A lone histidine sets the character of this site. It lies among leucines, isoleucines, valines and methionines, so it offers a polar, aromatic surface in a mostly greasy groove. The groove belongs to the C-terminal specificity domain of LLaBIII, a Type ISP restriction-modification enzyme from Thiotrichaceae bacterium IS1. In enzymes of this kind, the specificity domain recognizes the DNA sequence. The binder is a small helical protein of 87 residues.

Target sequence: MDFPRLPLTSDKLLFQQLAELGGQLVKIHLMEAEIENDCSFPIKGSNLVEKLAYKEEKVYINQTQYFDHVIPEVWEFHIGGYQVCEKWLKDRKGRVLSFEECSRYLYILAALEKTREVMEKIDEMIGEFPIL

Starting binder sequence: MRRLSARELLETASRVIERYGSGESARRLLEKFERLKRKFQLFSEEGREALREFVEEVERAAPGPESEERLSLLYTIFYEYVLYVRQ

Predicted structure:
């Protein structure tokens, strides 16, 4: 066998399908993908980041303002031992979020949901082929 | 079926890089891949810069449409490492 020991195969169709999914991940994490987003930031206010709280699919940044429709799977998303959605806001504690920062966080929320979807598809494809 | 260990995933990435790059290009790609691995923090400026540098190196090593496929494949392997091993 001349092919590398990958979860990937010499099957051209499988290779192309995995490459497409990986390409989606690259675009998402370069923040260049267009992603439909169910999350919102509905309440006008100070945008001051104070004590964070998560309840009822809302991520509160202060007593009155929250990012809405943040499903638990996104809020609880961890990588390398850190909780992505919480850390981004904690790093900005005591600051007033700009419009651009709020928009960026909304993108991150959508990007994480899409990342989970893409990785689930990859898992299904890899599970169909032997891993050496 | 089993998932690859952290070592197996990184060795696989090295083999993919070596198969699609020249000796010098393969070394540069591995250097950028190791930097991406170390600097990767989702949606941070530093992590995004490391990813962009890796993308550019793939395109330098293998210009044309196949470079996008190689990058995508390597990023898929990297993400298996990050999501399943480092969790």
């Amino acid at each position: 066998m001349d092919f590398p020991r990958l979860p990937l195969t010499s099957d051209k169709l499988l290779f192309q399908q995995l490459a497409e999914l990986g390409g989606q991940l690259v675009k998402i994490h370069l923040m260049e993908a267009e992603i439909e987003n169910d999350c919102s930031f509905p309440i006008k206010g100070s945008n001051l980041v104070e004590k964070l709280a998560y309840k009822e699919e809302k991520v509160y940044i202060n007593q009155t303002q929250y990012f809405d429709h943040v499903i638990p799977e996104v809020w609880e998303f961890h990588i390398g031992g850190y909780q992505v959605c919480e850390k981004w806001l904690k790093d900005r504690k005591g600051r007033v979020l700009s419009f651009e920062e709020c928009s960026r966080y909304l993108y991150i929320l959508a990007a994480l949901e899409k990342t989970r979807e893409v990785m689930e598809k990859i898992d299904e494809m890899i599970g169909e082929f032997p891993i050496l | 079926m089993r998932r690859l260990s952290a070592r197996e995933l990184l060795e696989t990435a090295s083999r993919v890089i070596e198969r699609y790059g020249s000796g010098e290009s393969a070394r540069r790609l591995l250097e950028k891949f190791e930097r991406l691995k170390r600097k990767f923090q989702l949606f941070s400026e530093e992590g995004r810069e490391a990813l962009r540098e890796f993308v550019e190196e793939v395109e330098r090593a293998a210009p044309g449409p196949e470079s996008e496929e190689r990058l995508s494949l390597l990023y898929t392997i990297f993400y298996e490492y990050v999501l399943y091993v480092r969790q």

The histidine is the target's His29. In the starting model, the binder surrounds it with Leu42 and Phe43 from a loop, Leu51 from helix 3, and Tyr75 and Tyr79 from helix 4. Around this center, Phe43 also reaches the target's Met31, Val84, Ile108, Ala111 and Leu112, while Ser72 on helix 4 hydrogen-bonds to the backbone of the target's Ala19 and Gly23. The rim is more polar: the binder's Arg52 forms a salt bridge with the target's Glu32, and the target's Asp123 sits near the far end of helix 4.

The structures are all models, and each effect on binding is a prediction drawn from them, not a laboratory result. The starting binder is the first template, and each design is compared with the template of the moment.

### Design 1: Gln41Asn and Phe43Ser

Both mutations fall in the loop before helix 3. In the template, Gln41 lies against the target's Tyr82, and Phe43 fills the pocket formed by His29, Met31, Val84, Ile108, Ala111 and Leu112. The double mutant's predicted affinity is much lower, so the template stays. The model cannot place either new side chain reliably. Serine is small and polar, and probably leaves a greasy pocket unfilled, but the pair does not show how the loss divides between the two positions.

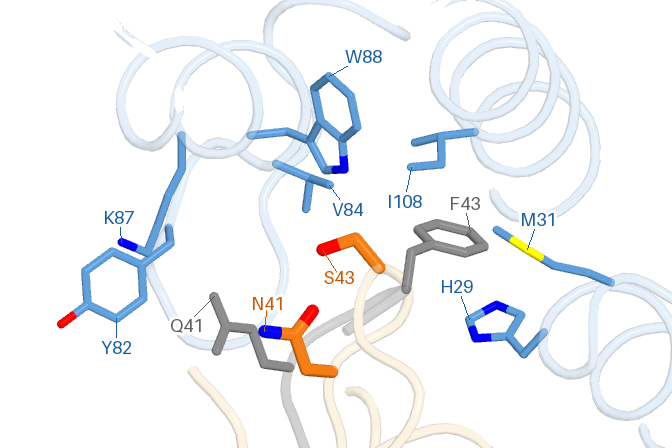
Close-up of Gln41Asn and Phe43Ser near the target's His29, Met31, Tyr82, Val84 and Ile108, with old side chains gray, new ones orange and target residues blue. Here and below, any dashes link polar atoms that lie close in one sampled model; only those that persist from model to model count as bonds in the text.

### Design 2: Thr12Ile

Thr12, on helix 1, only grazes the target's Pro7. Replacing it with isoleucine adds greasy surface at the edge of the interface. Predicted affinity is essentially unchanged, and the template is kept. Ile12 finds no lasting contact with the target. The pose shifts, and the binder's Leu73 gains a contact with the target's Leu18, without visible benefit in the prediction. Position 12 probably lies too far out to matter much.

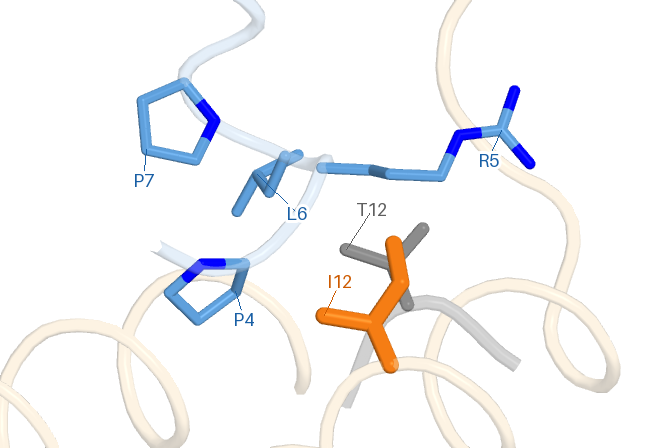
Close-up of Thr12Ile near the target's Pro4, Arg5, Leu6 and Pro7.

### Design 3: Arg52Tyr

Arg52, on helix 3, rests against the target's Leu30 and forms a salt bridge with Glu32. Tyrosine keeps a large side chain but gives up the positive charge. The mutation is predicted to impair binding, and the template remains in place. Tyr52 has only a light touch on Leu30, and the salt bridge is gone. A new hydrogen bond from the binder's Thr76 to the backbone of the target's Leu18 does not make up the difference. Losing a positive charge beside an acidic residue is the likely reason.

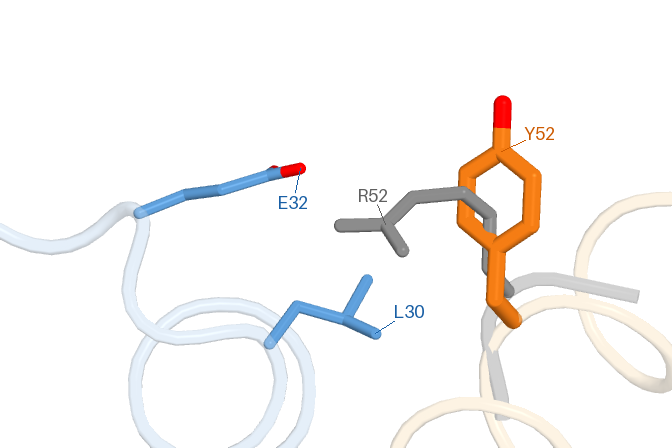
Close-up of Arg52Tyr near the target's Leu30 and Glu32.

### Design 4: Phe43Leu

This mutation returns to Phe43 alone, whose ring touches the target's His29, Met31, Val84, Ile108, Ala111 and Leu112. Leucine is also greasy, but smaller and not aromatic. The design underperforms the template in silico and is not carried forward. Leu43 still meets His29, Met31 and Ile108, but loses the rest. The pose shifts; the neighboring Leu42 gains Leu112 but loses its backbone hydrogen bond to the target's Tyr82. Leucine is probably too small to fill the space that phenylalanine occupies.

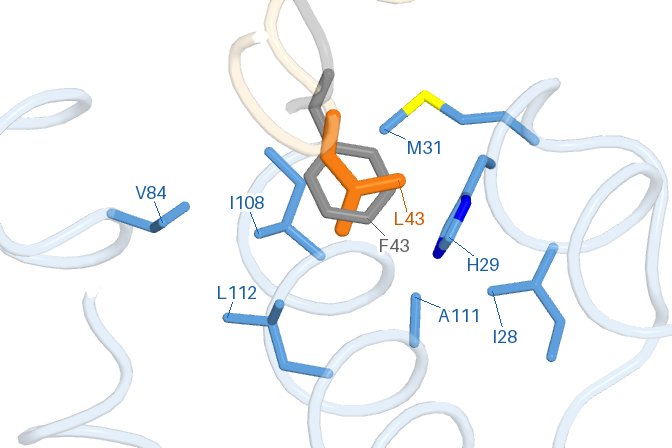
Close-up of Phe43Leu near the target's Ile28, His29, Met31, Val84, Ile108, Ala111 and Leu112.

### Design 5: Tyr75His

Tyr75, on helix 4, lies against the target's Leu25, Val26 and His29. Histidine is smaller and more polar, though still aromatic. The design comes out behind in the prediction, leaving the template as it was. His75 now only brushes the target's Leu18 and Ala19, and the pose shifts. Phe40 loses Ile79, and Leu42 loses its backbone hydrogen bond to Tyr82. The smaller, more polar ring probably suits the greasy patch at Leu25 and Val26 less well.

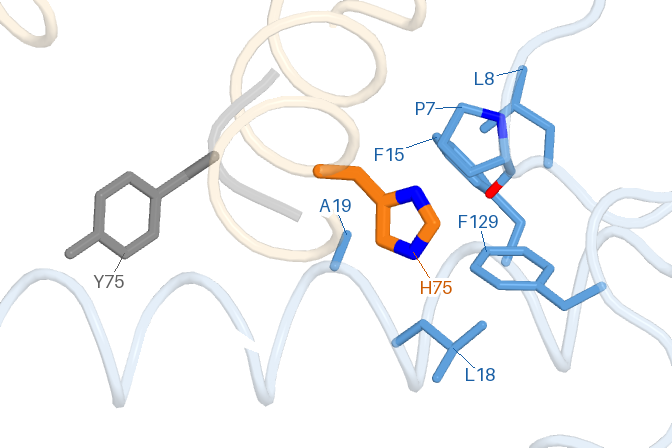
Close-up of Tyr75His near the target's Pro7, Leu8, Phe15, Leu18, Ala19 and Phe129, with the old binder laid onto the new pose.

### Design 6: Glu69Tyr

Glu69 sits near the start of helix 4, against the target's Phe15 and Ala19. Tyrosine swaps its negative charge for a large aromatic ring. The prediction barely separates this design from the template, which is retained. Tyr69 leaves Phe15 and Ala19 and makes only a glancing contact with the target's Phe3. The lost contacts seem to cost little, so this position appears tolerant, at least of this change.

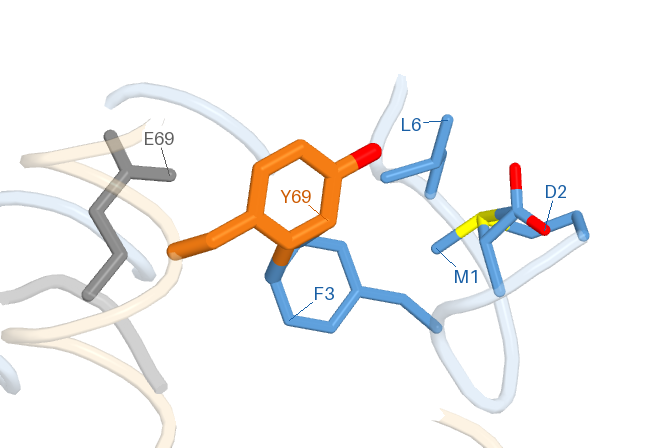
Close-up of Glu69Tyr near the target's Met1, Asp2, Phe3 and Leu6, with the old binder laid onto the new pose.

### Design 7: Gln41Asn

Here the Gln41 change is tested alone. Gln41 touches the target's Tyr82; asparagine keeps the amide but is shorter. Predicted affinity decreases, and the template does not change. Asn41 makes no stable contact with the target, and Leu42 loses its backbone hydrogen bond to Tyr82. The shorter side chain probably falls short of Tyr82. This mutation is therefore unfavorable by itself, although the pair with Phe43Ser is predicted to lose more.

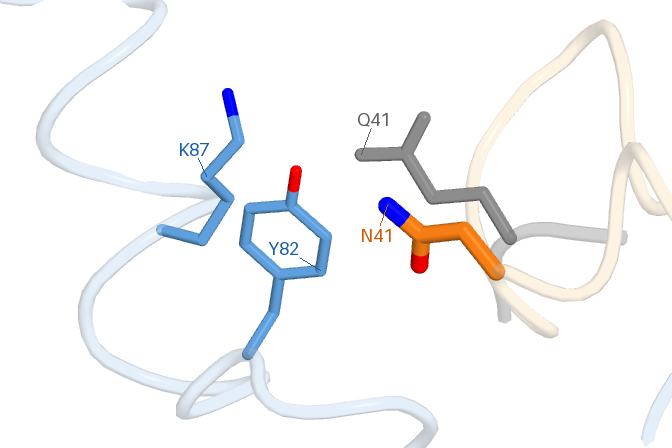
Close-up of Gln41Asn near the target's Tyr82 and Lys87.

### Design 8: Val16Ile

Val16, on helix 1, rests against the target's Leu6. Isoleucine is slightly larger and equally greasy. Predicted affinity is higher, and the Val16Ile design becomes the new template. Ile16 keeps the contact with Leu6, while the pose shifts and the binder's Arg86 comes to rest on the target's Gly80. A little more greasy surface may help beside a leucine, but the listed contacts do not fully explain the gain.

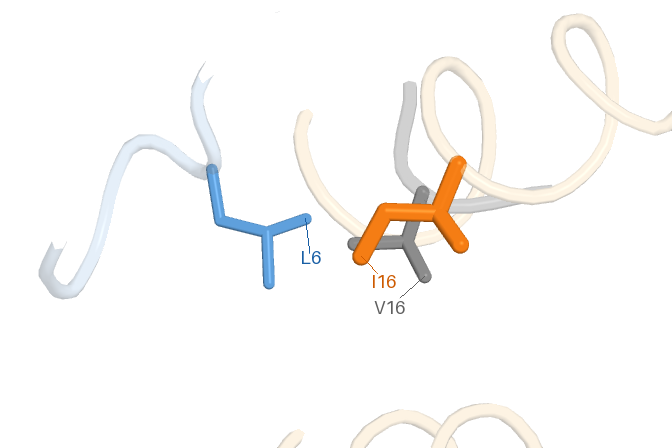
Close-up of Val16Ile near the target's Leu6.

### Design 9: Leu83Arg

Leu83 lies near the end of helix 4, touching the target's Ile79 and Met119. Arginine brings a long side chain and a positive charge to a spot near the target's Asp123. The mutation is predicted to improve binding, so the template now carries both Val16Ile and Leu83Arg. Arg83 keeps Met119 and forms a salt bridge with Asp123. Phe43 regains Val84, while Arg3 loses its own salt bridge with Asp123 and Arg86 leaves Gly80. The opposite charges of Arg83 and Asp123 are the likely source of the gain.

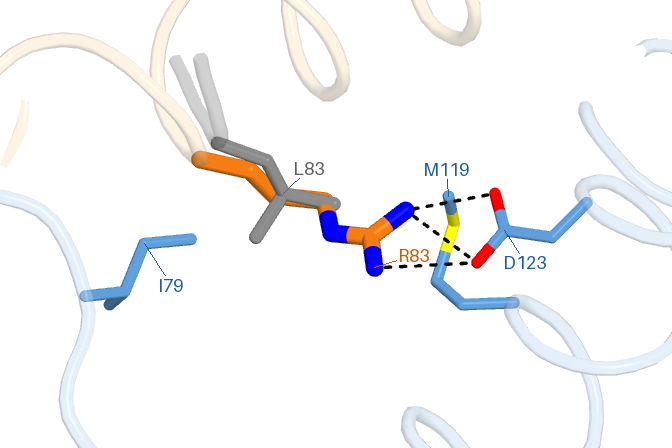
Close-up of Leu83Arg near the target's Ile79, Met119 and Asp123.

### Design 10: Leu4Met and Gln41Phe

Leu4, in the loop near the binder's start, just reaches the target's Arg5, while Gln41 lies against Tyr82. The mutations put a flexible methionine at the first position and a greasy ring at the second. The pair falls far behind in the prediction, and the template holds. Met4 now meets the target's Ile131, and Phe41 still meets Tyr82. Arg3 regains its salt bridge with Asp123, but Phe43 loses Val84 as the pose shifts. These contacts do not account for so large a drop, nor do they show which mutation matters more.

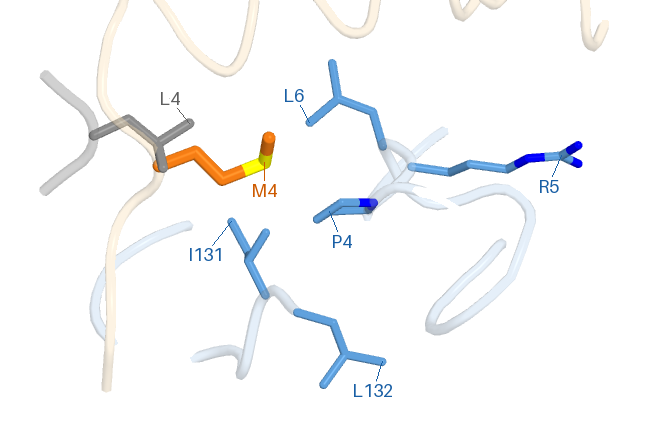
Close-up of Leu4Met near the target's Pro4, Arg5, Leu6, Ile131 and Leu132.

### Design 11: Phe40Arg

Phe40, in the loop before helix 3, rests against the target's Ile79. Arginine replaces its greasy ring with a long, charged side chain. Predicted affinity is much lower, and the template is unchanged. Arg40 makes only slight contact with Ile79 and Gly80. The pose shifts, and several polar links vanish: Leu42's backbone hydrogen bond to Tyr82, the binder's Glu45 salt bridge with the target's Arg104, and Ser72's hydrogen bond to the backbone of Ala19. A charged group is probably a poor partner for Ile79.

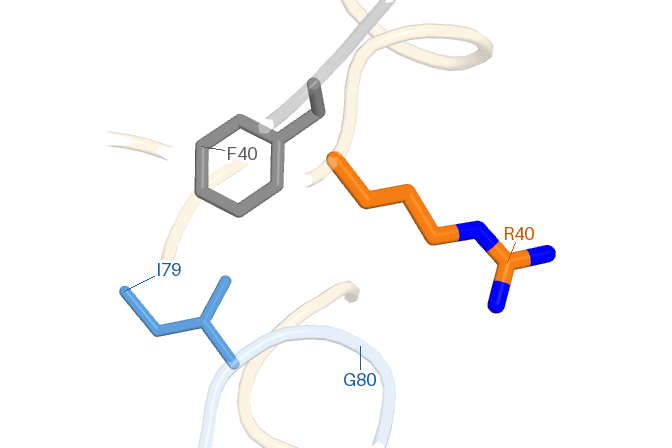
Close-up of Phe40Arg near the target's Ile79 and Gly80.

### Design 12: Arg48Asn and Arg86Leu

Arg48, on helix 3, lies against the target's Met31, with the like-charged Arg104 nearby. Arg86, in the loop after helix 4, has no stable contact in this template. Both mutations remove positive charge. The design is predicted to impair binding severely, and the template stays. Asn48 touches His29, Leu30 and Met31 only lightly, Leu86 grazes Gly80, and Tyr75 loses a hydrogen bond to His29. The shorter asparagine may cover Met31 less well, but the pair leaves each mutation's share unknown.

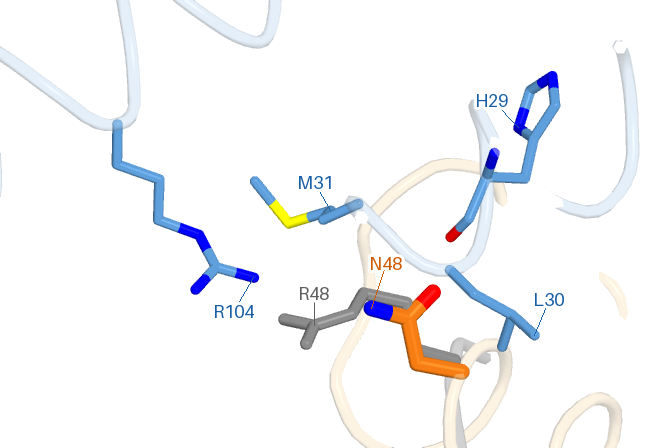
Close-up of Arg48Asn near the target's His29, Leu30, Met31 and Arg104.

### Design 13: Phe43Leu

The Phe43Leu mutation is repeated here in the newer template, where Phe43 again touches His29, Met31, Val84, Ile108, Ala111 and Leu112. In silico, the design underperforms by a wide margin, and the template is kept. Leu43 holds His29, Ile108, Ala111 and Leu112 but loses Met31 and Val84, and the pose shifts. As in the earlier background, the smaller side chain probably leaves part of the pocket uncovered.

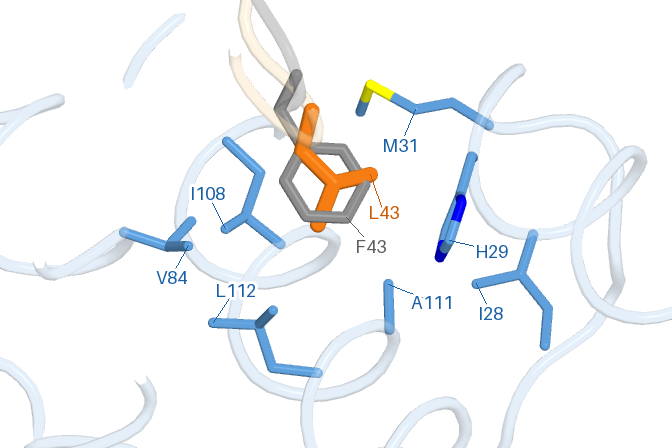
Close-up of Phe43Leu in the newer template, near the target's Ile28, His29, Met31, Val84, Ile108, Ala111 and Leu112.

### Design 14: Gln41Phe

Gln41Phe now appears without Leu4Met. Gln41 touches Tyr82, and phenylalanine offers a larger, greasy surface in place of the amide. This design, too, comes out behind in the prediction, and it does not replace the template. Phe41 touches both Tyr82 and the target's Lys87, yet Phe43 loses Val84. Contact alone evidently does not decide the result; losing the polar amide is a possible reason. The mutation is unfavorable alone, though its pairing with Leu4Met is predicted to be worse still.

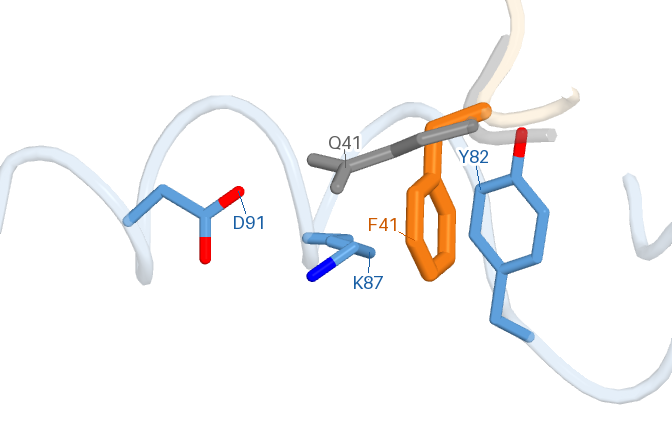
Close-up of Gln41Phe near the target's Tyr82, Lys87 and Asp91.

### Design 15: Leu51Trp

Leu51, on helix 3, sits against the target's His29 and Leu30. Tryptophan is also greasy but much larger. Predicted affinity drops sharply, and the template stands. Trp51 keeps both contacts and adds Val26. Elsewhere, however, Leu42 loses its backbone hydrogen bond to Tyr82, Phe43 loses Val84, and Glu45 loses its salt bridge with Arg104. The larger ring is probably too bulky to fit without disturbing its surroundings.

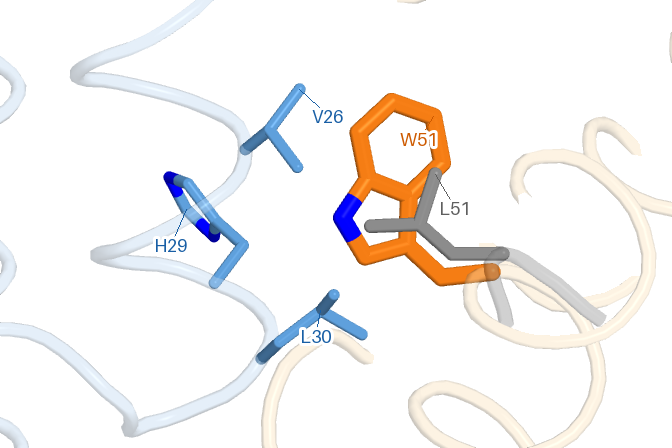
Close-up of Leu51Trp near the target's Val26, His29 and Leu30.

### Design 16: Thr76Val and Glu80Leu

Both positions are on helix 4. Thr76 touches the target's Ile122, and Glu80 lies near the like-charged Asp123. The mutations make both sites greasy and remove the negative charge. Predicted affinity is lower, so the template carries on unaltered. Val76 only skims Leu18, and Leu80 makes no stable contact. The pose shifts, Phe43 loses Val84, and Tyr79 loses His29. Removing the like charge does not rescue this pair, and the contacts do not separate the two effects.

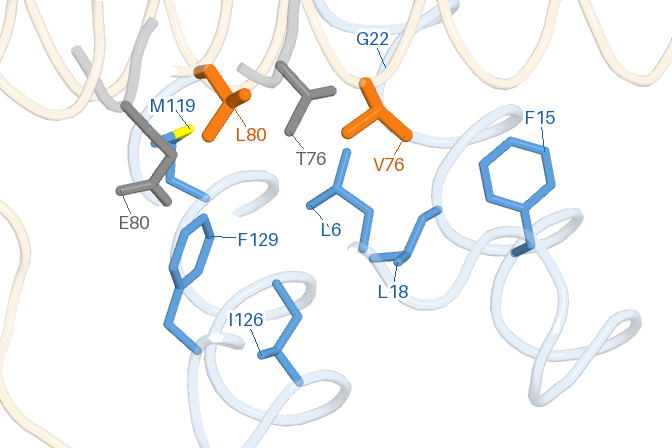
Close-up of Thr76Val and Glu80Leu near the target's Leu6, Phe15, Leu18, Gly22, Met119, Ile126 and Phe129.

### Design 17: Arg15Asp

Arg15, on helix 1, makes a faint contact with the target's Pro4. Aspartate is shorter and reverses the charge. The mutation is predicted to impair binding, and the template remains. Asp15 has no lasting contact with the target. The change of charge may contribute, but so slight a starting contact gives no firm explanation.

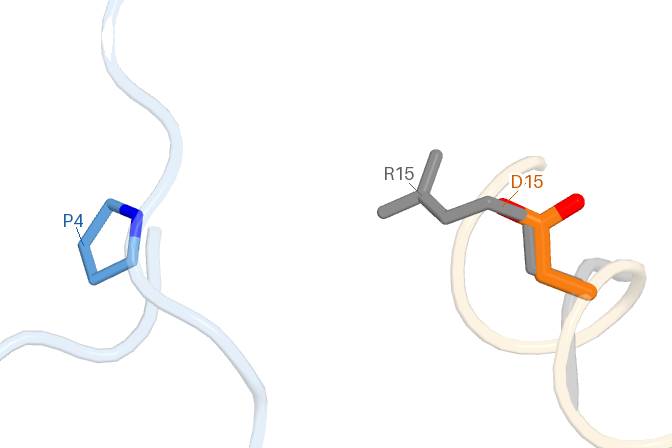
Close-up of Arg15Asp near the target's Pro4.

### Design 18: Leu42Trp

Leu42, in the loop before helix 3, touches His29 and Ile79, and its backbone hydrogen-bonds to Tyr82. Tryptophan puts a much larger ring in the same place. The design falls well short of the template in predicted affinity and is set aside. Trp42 gains Val84, Leu112 and Thr115, but the backbone hydrogen bond is lost. The pose shifts, separating Glu69 from Phe15 and Val82 from Ile79. The extra bulk probably forces the loop out of a favorable arrangement.

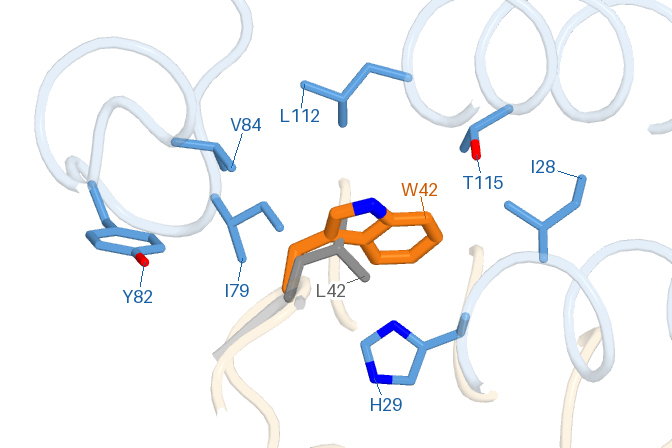
Close-up of Leu42Trp near the target's Ile28, His29, Ile79, Tyr82, Val84, Leu112 and Thr115.

### Design 19: Thr76Val and Tyr79Met

Thr76Val returns with a different partner on helix 4. Thr76 touches Ile122, while Tyr79 meets His29, Ile79, Met119 and the target's Thr115. Methionine is greasy and flexible but lacks tyrosine's ring and hydroxyl. The pair outperforms the template in silico and is carried forward. Val76 keeps Ile122, and Met79 keeps His29 and Met119, though Phe43 loses Val84. Two greasier side chains may suit this stretch of the groove, but neither mutation can be credited alone.

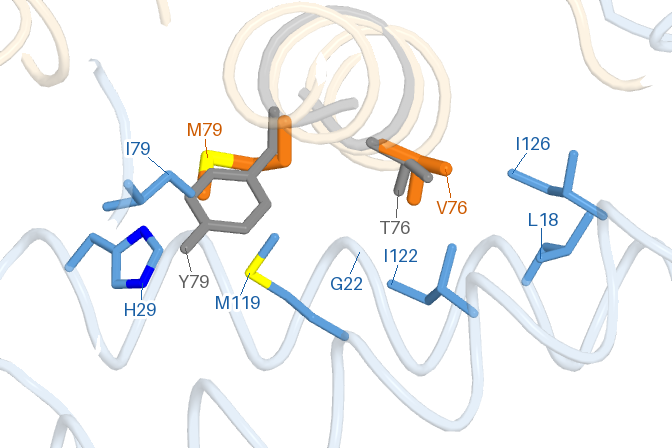
Close-up of Thr76Val and Tyr79Met near the target's Leu18, Gly22, His29, Ile79, Met119, Ile122 and Ile126.

### The finished design

The last template is the best design overall. It combines Val16Ile, Leu83Arg, Thr76Val and Tyr79Met, and its predicted affinity is much higher than that of the starting binder.

Final binder sequence: MRRLSARELLETASRIIERYGSGESARRLLEKFERLKRKFQLFSEEGREALREFVEEVERAAPGPESEERLSLLYVIFMEYVRYVRQ

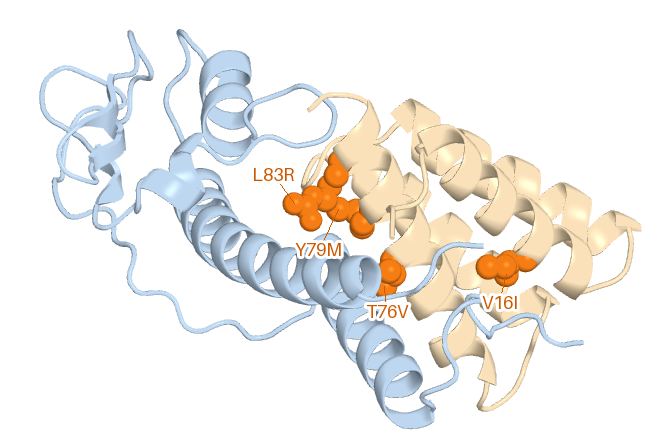
The whole final complex, with the target pale blue, the binder pale orange and the side chains that differ from the start shown as orange spheres.

### What this target wants from a binder

The predictions favor a greasy core around the target's His29, built from side chains of the right size. Position 43 wants phenylalanine: leucine is predicted to be worse in both templates. Positions 42 and 51 favor leucine over tryptophan, even though the larger ring adds contacts. Position 40 favors phenylalanine over arginine beside Ile79, and position 75 favors tyrosine over histidine.

Polar groups matter where they have a partner. At position 41, glutamine is preferred to both the shorter asparagine and the greasy phenylalanine, which suggests that reach and polarity both count near Tyr82. Arginine at position 83 suits Asp123. Arginine at position 52 is favored over tyrosine, although the final model no longer shows its salt bridge with Glu32, so that explanation remains tentative.

On helix 4, valine at 76 and methionine at 79 are favored as a pair. Valine at 76 also appears in a losing pair with leucine at 80, so its own value is unresolved. The losses with Arg48Asn and Arg86Leu, and with Leu4Met, are likewise not assigned to single positions.

At the edge, isoleucine is favored over valine at 16 and arginine over aspartate at 15, while the changes tested at 12 and 69 make little difference. What the predictions most warn against is shrinking Phe43, crowding the positions of Leu42 and Leu51, or placing a charge against Ile79 at position 40. New contacts alone are a poor guide if they disturb the rest of the interface.